The starting design was a 66-residue minibinder that laid two helices and their connecting loop against a mostly helical site on its target, a LuxR C-terminal-related transcriptional regulator from Streptomycetaceae (possibly one domain of the full protein).

Target sequence: MTHDHLDRLRIAADRTKGLSRRRAEVLDLIGKDFSNQEIAALLQIEERTVKAHTAALFEQLGVGSRIQLAQAALLCRLEDCT

Starting design: MSSEELRARVERMGRFIPSSDRFYRRLAREGLASPELLRQIARLLPRKKRQYRALRAEARRRAAAQ

Structure prediction before any mutation:
Amino acid sequence: MTHDHLDRLRIAADRTKGLSRRRAEVLDLIGKDFSNQEIAALLQIEERTVKAHTAALFEQLGVGSRIQLAQAALLCRLEDCT
Amino acid sequence: MSSEELRARVERMGRFIPSSDRFYRRLAREGLASPELLRQIARLLPRKKRQYRALRAEARRRAAAQ
């Protein structure tokens, strides 16, 4: 039960190794708790482009929510996976 | 590890540790993480902080030797 949740996040953190540079940048900022609007401003791109990257992150990392993306990014930083 | 690589790593860790600590506190406060995930973060974050302090001390030692 609880192991399935943590296992999913560990798999997601491992999969961060295959991200493009831009998607890794977006994920890093999600893990710092920035909103899509803030990410768009920081990266100097449109908010809809951030939303597209976020959607791709859900698919590529196999998680279903933004909070899970942020949790995976945190685990990656704490475990030095990238 | 070169002194330049060490300095860069210390700077990166100095930036992300406070944000990671804030996010951990938010996860706990708002009930956004399982007890198992919170326990895992609680184990890892102090280890990362100790690593940071050790690397920072080494960077300061190298700077003082120049």

On binder helix 1, Phe23 and Leu27 covered the patch around target Ile67, Phe16 leaned on target Arg77, and Arg9 and Arg26 formed salt bridges with target Asp80 and Asp33, respectively. In the loop, Leu32 made a backbone hydrogen bond to target Gln71. Helix 2 ran from Glu36, at the target's N-terminus, through the nonpolar Leu37, Ile41 and Leu44, to Lys48, which also paired with target Asp80.

Nothing was measured in the lab: every structure and outcome here was computed. Each trial edited the baseline, meaning the best binder design up to that point.

## Trial 1: R9Y and L37A

R9Y removed an arginine paired with target Asp80, and L37A shortened a leucine lying against target Leu9, Gln71 and Leu75. Against the baseline, the variant lost heavily on predicted affinity. It had no reliable bound pose. The missing charge or the missing nonpolar bulk could each have been responsible.

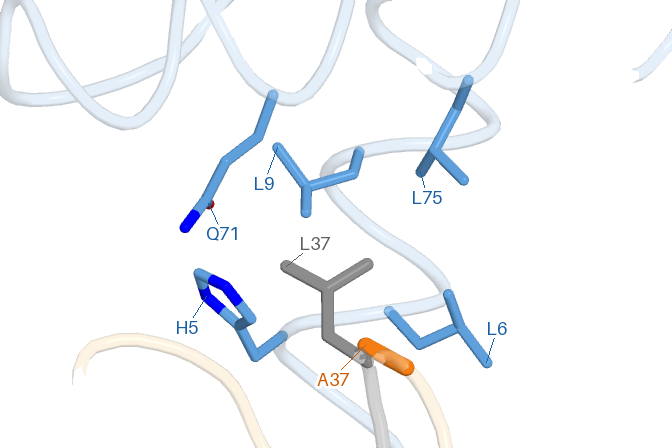
L37A beside target Leu9, Gln71 and Leu75, with the old side chain gray, the new one orange and target residues blue. Dashes in these pictures mark polar contacts in a single prediction; the discussion ignores those that don't recur across predictions.

## Trial 2: F16A and A33P

F16A took away the ring resting on target Arg77, and A33P changed a loop alanine that grazed target Gln71. The prediction was a far worse binder. Its placement was uncertain, leaving no contacts to read. Alanine may have left Arg77 uncovered, or proline may have distorted the loop.

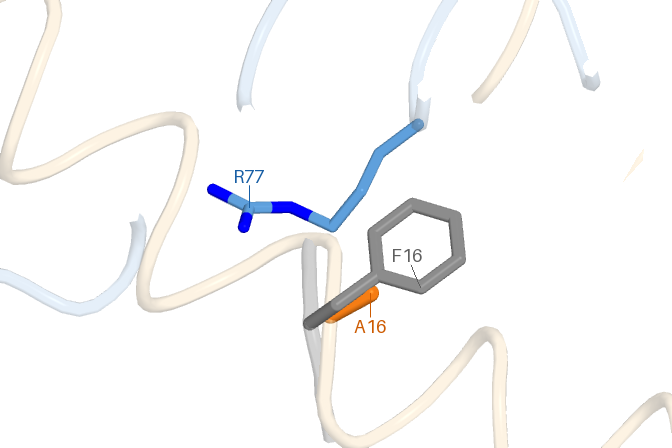
F16A beside target Arg77, with the variant laid onto the earlier design's pose.

## Trial 3: F23I and K48H

F23I replaced the ring on target Ile67, Ala70 and Leu74, while K48H replaced the lysine that touched target Leu78 and paired with Asp80. With both in place, the binder was expected to bind much more weakly, and it could not be positioned with confidence. Branched isoleucine may have fitted poorly, and histidine, shorter and mostly neutral, is an unlikely substitute in a salt bridge.

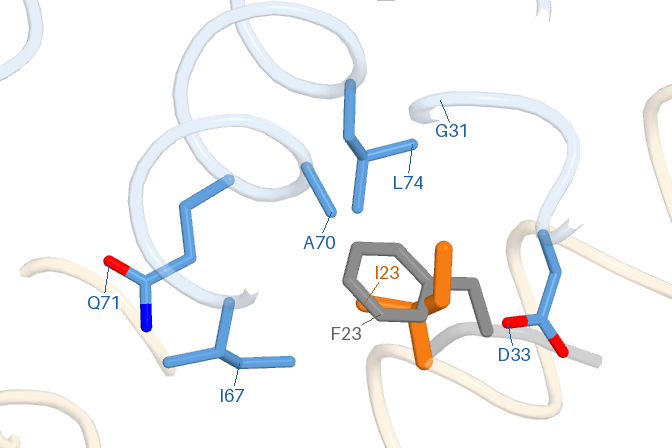
F23I near target Ile67, Ala70 and Leu74.

## Trial 4: L37F

L37F enlarged the helix 2 leucine that met target Leu9, Gln71 and Leu75. The variant's computed affinity was higher than the baseline's, and the edit was carried forward. Phe37 kept those partners and added target His5 and Leu74. Binder Ser34 and Leu45 gained contact with target His5 and Leu78, respectively, though Glu36 let go of target Thr2. The ring probably filled this largely nonpolar surface more completely.

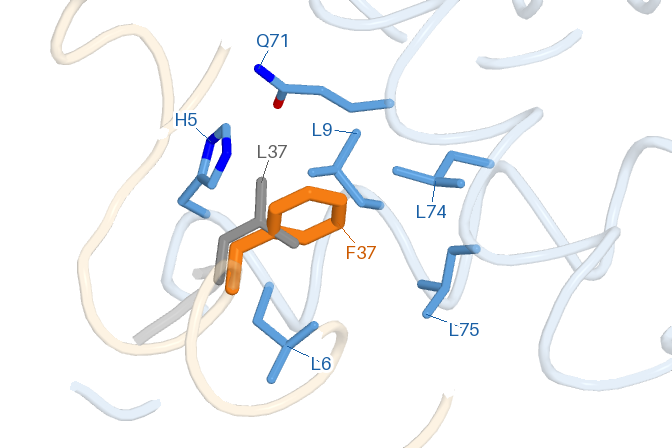
L37F among target His5, Leu9, Gln71, Leu74 and Leu75.

## Trial 5: F37L and Q40R

F37L removed that new ring, and Q40R replaced a glutamine that touched target Leu6 and hydrogen-bonded to Glu79. Against the baseline, the pair lost on predicted affinity. Leu37 reached only target Leu9 and Gln71. Arg40 met target Leu75 and formed a salt bridge with Glu79, but sat near the like charge of target Arg10. Repulsion and thinner packing may have outweighed the new bridge.

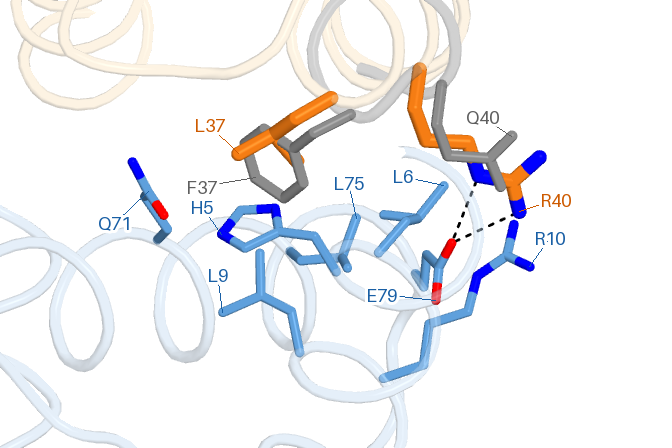
F37L and Q40R with target Leu9, Arg10, Gln71 and Glu79.

## Trial 6: E36H and K48Y

E36H changed a glutamate resting on target Leu6, and K48Y changed the lysine at target Leu78 and Asp80. The computed result was a much poorer binder. His36 and Tyr48 still touched their respective leucines, but position 48 lost its salt bridge, and binder Gln40 lost its hydrogen bond to target Glu79. Losing these polar links was a plausible cause, though neither edit was tested alone.

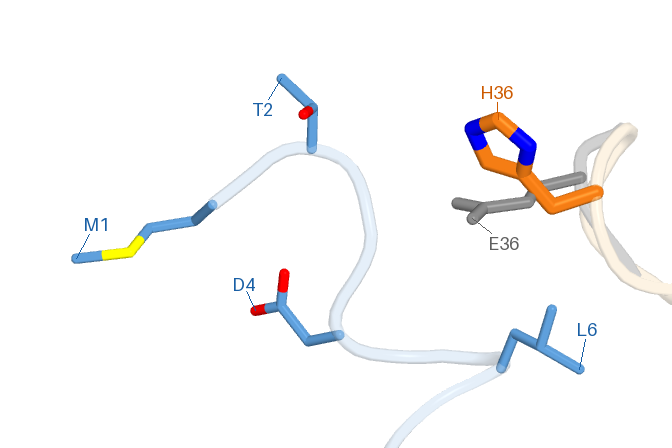
E36H near target Met1, Thr2, Asp4 and Leu6.

## Trial 7: F23M and Q40L

F23M exchanged the ring on target Ile67, Ala70, Gln71 and Leu74 for a flexible chain, and Q40L replaced the glutamine at target Leu6 and Glu79. With these edits, the binder was predicted to bind better, and both joined the baseline. Met23 kept target Ala70 and reached Gly31 and Asp33, while Leu40 only skimmed the surface. Binder Ser19 and Arg26 gained packing on target Lys32 and Asp33, respectively. Methionine may have let helix 1 settle against that stretch, but its share of the gain could not be separated.

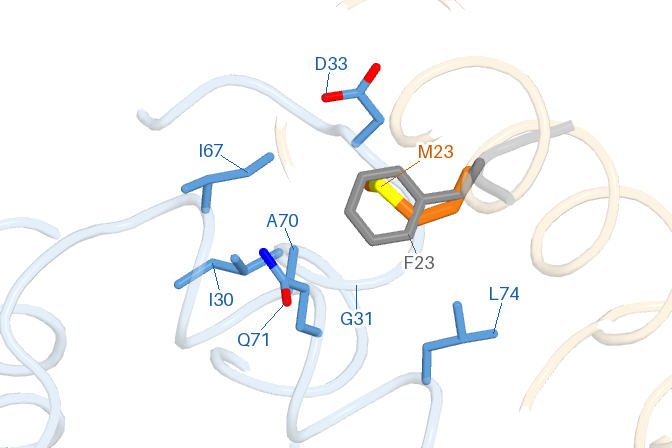
F23M with target Gly31, Asp33, Ile67, Ala70 and Leu74.

## Trial 8: S20Q and A33R

S20Q enlarged a serine that lightly brushed target Leu74, Arg77 and Leu78, and A33R enlarged the loop alanine near target Gln71. Modelled affinity was far lower than the baseline's. No dependable pose emerged. One or both sites may have lacked room for a long side chain.

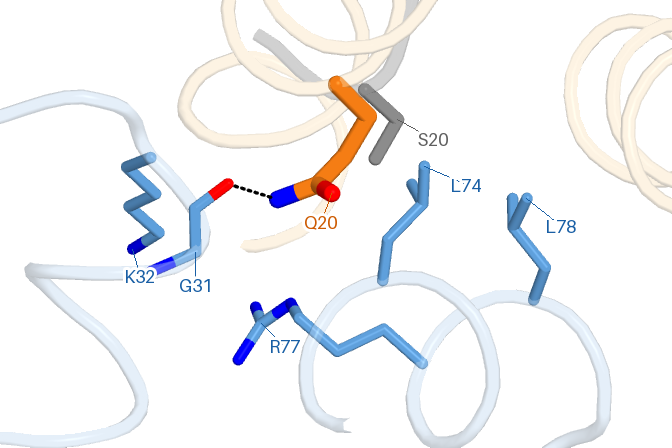
S20Q near target Leu74, Arg77 and Leu78.

## Trial 9: A33E and F37H

A33E put an acid in the loop near target Gln71, and F37H replaced the ring then touching target Leu6, Leu9, Gln71 and Leu74. Against the baseline, this variant lost on predicted affinity by a wide margin. Its position on the target was unresolved. A polar ring probably suited the leucine-rich patch poorly, and the glutamate may also have disturbed the loop.

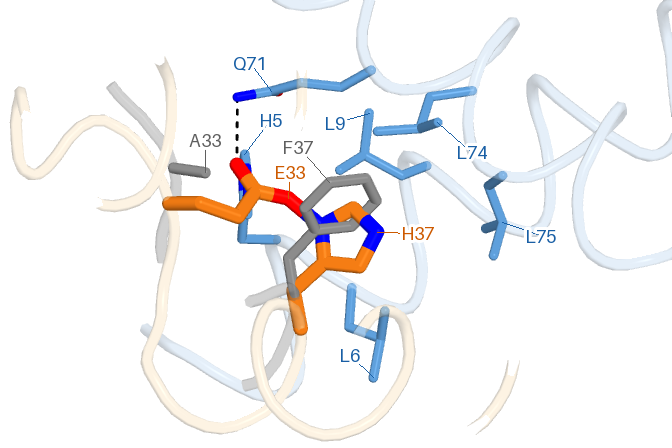
F37H and A33E with target Leu6, Leu9, Gln71 and Leu74.

## Trial 10: L27T and K48R

L27T replaced a leucine on target Ile67 and Gln71, and K48R swapped the basic side chain at target Leu78 and Asp80. The prediction was a far weaker binder. Thr27 hydrogen-bonded to Gln71 but gave up the leucine's packing. Arg48 stayed on Leu78 and bonded to its backbone, with no bridge to Asp80. The new hydrogen bonds apparently did not repay those losses, and keeping a charge had not kept its salt bridge.

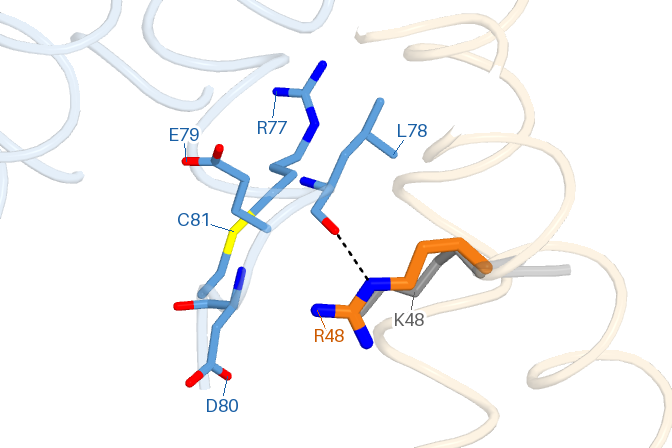
K48R beside target Leu78, Glu79 and Asp80.

## Trial 11: F37L

F37L, now alone, removed the ring lying against target Leu6, Leu9, Gln71 and Leu74. With leucine restored, the binder was expected to bind less well. Leu37 touched target Leu9, Gln71 and Leu75 but missed Leu6 and Leu74, and binder Leu45 came away from target Leu78. This mirrored trial 4, suggesting that the larger side chain helped seat helix 2.

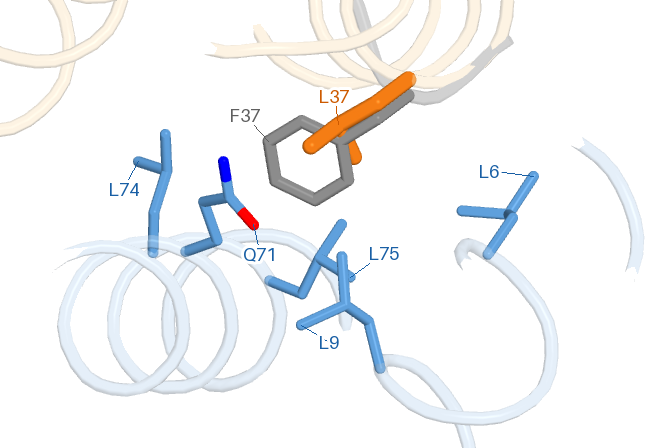
F37L among target Leu6, Leu9, Gln71, Leu74 and Leu75.

## Trial 12: F16L and S19F

F16L trimmed the residue on target Arg77, and S19F enlarged the serine on target Lys32. Computed affinity rose above the baseline's, and both edits were kept. Leu16 still rested on Arg77, and Phe19 touched target Phe34 as well as Lys32, although binder Glu36 lost contact with target Thr2. Packing a ring against another ring and lysine's hydrocarbon stem could explain the gain, but neither edit was isolated.

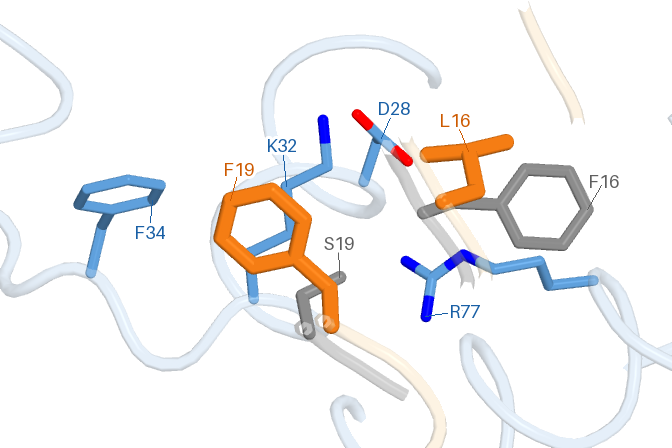
S19F and F16L with target Lys32, Phe34 and Arg77.

## Trial 13: S20N and I41M

S20N changed a serine that by then hydrogen-bonded to target Arg77, and I41M changed an isoleucine on target Leu74, Leu75 and Leu78. The variant roughly tied with the baseline on predicted affinity and was not adopted. Asn20 kept the hydrogen bond and gained target Leu74, which binder Phe37 lost. Met41 covered the same leucines as before. Both replacements seemed to do much the same job as the originals.

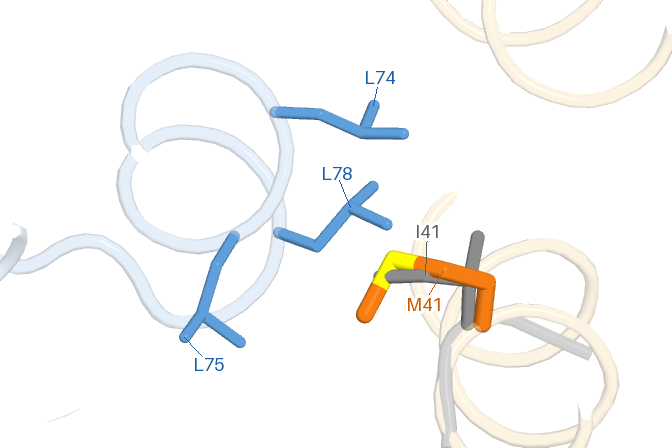
I41M against target Leu74, Leu75 and Leu78.

## Trial 14: R26E

R26E reversed the charge of the arginine that lay against target Asp33 and formed a salt bridge with it. The modelled result was a much worse binder. Glu26 found no lasting partner. Binder Phe19, Ser20 and Leu27 also lost their links to target Phe34, Arg77 and Ile67, respectively. Turning attraction into repulsion probably loosened much of helix 1.

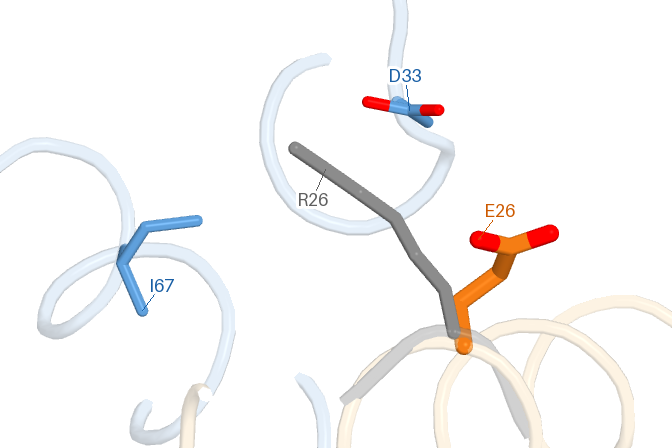
R26E near target Asp33 and Ile67.

## Trial 15: M23F and L40R

M23F replaced the methionine on target Gly31, Asp33 and Ala70, and L40R replaced a leucine in faint contact with target Leu6, Arg10 and Leu75. With the pair in place, the binder was predicted to bind more weakly. Phe23 returned to the patch around target Ile67, and Arg40 touched target Leu6 and paired with Glu79. Meanwhile, binder Arg26 lost target Asp33, and Phe19 lost target Phe34. The rigid ring may have held helix 1 off that stretch, consistent with trial 7, though position 40 changed both times.

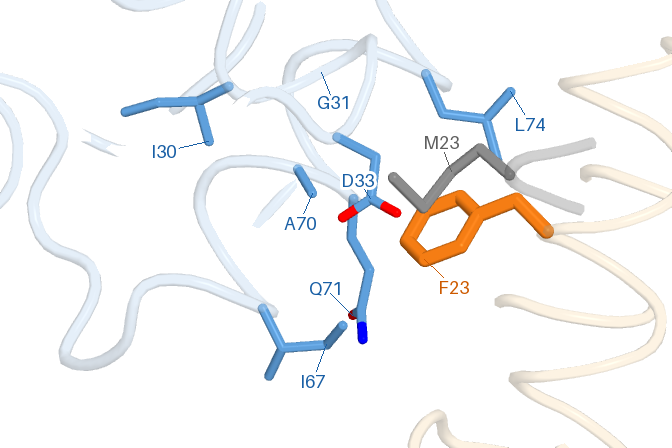
M23F with target Gly31, Asp33, Ile67, Ala70 and Leu74.

## Trial 16: F37L and I41S

F37L shrank the residue on target Leu9, Gln71 and Leu74, and I41S put a small polar residue in place of the isoleucine on target Leu74, Leu75 and Leu78. Predicted affinity was lower than the baseline's. Leu37 no longer reached Leu74, and Ser41 only grazed Leu74 and Leu78. Reduced nonpolar packing was the likely cause, but F37L had also lost alone, so the serine's cost remained unclear.

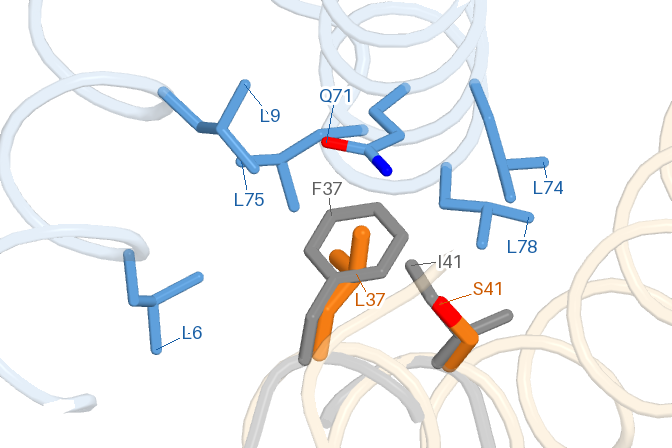
F37L and I41S with target Leu9, Gln71, Leu74, Leu75 and Leu78.

## The final design and the target's preferences

The best design came from trial 12 and carried F16L, S19F, F23M, L37F and Q40L. It was predicted to bind far better than the start, with a confidently modelled interface.

Final design: MSSEELRARVERMGRLIPFSDRMYRRLAREGLASPEFLRLIARLLPRKKRQYRALRAEARRRAAAQ

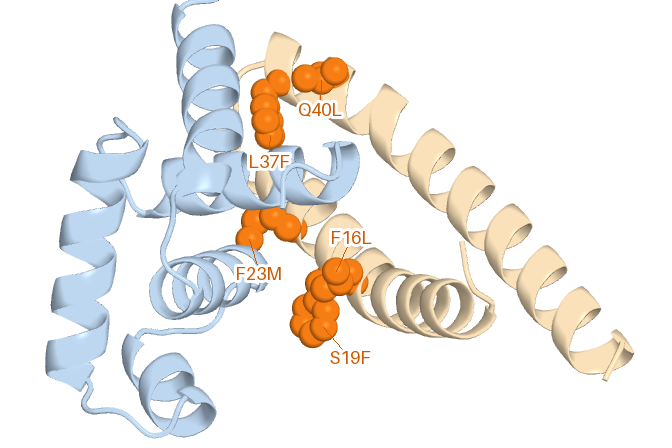
The whole final complex, with the target pale blue, the binder pale orange and side chains that differ from the start as orange spheres.

The predictions favored nonpolar coverage of the target's leucine-rich face. The clearest case was binder position 37, where phenylalanine beat leucine in single edits made in both directions. Isoleucine or methionine served at 41, with Leu44 and Leu45 on target Leu78, and Leu27 and Leu32 on target Ile67. Paired edits gave more tentative support for an aromatic ring at binder position 19, flexible methionine at 23, leucine at 16 and 40, and a small hydrogen-bonding residue at 20.

Around that core, the predictions favored positive side chains that reached the target's acids: binder Arg26 at target Asp33 above all, and probably Arg9 and Lys48 at target Asp80. They argued directly against an acid at binder position 26. On the weaker evidence of paired edits, they also argued against alanine or histidine at 37, threonine at 27, arginine at 40, proline or a charged residue at 33, and replacements for Lys48 that gave up its salt bridge.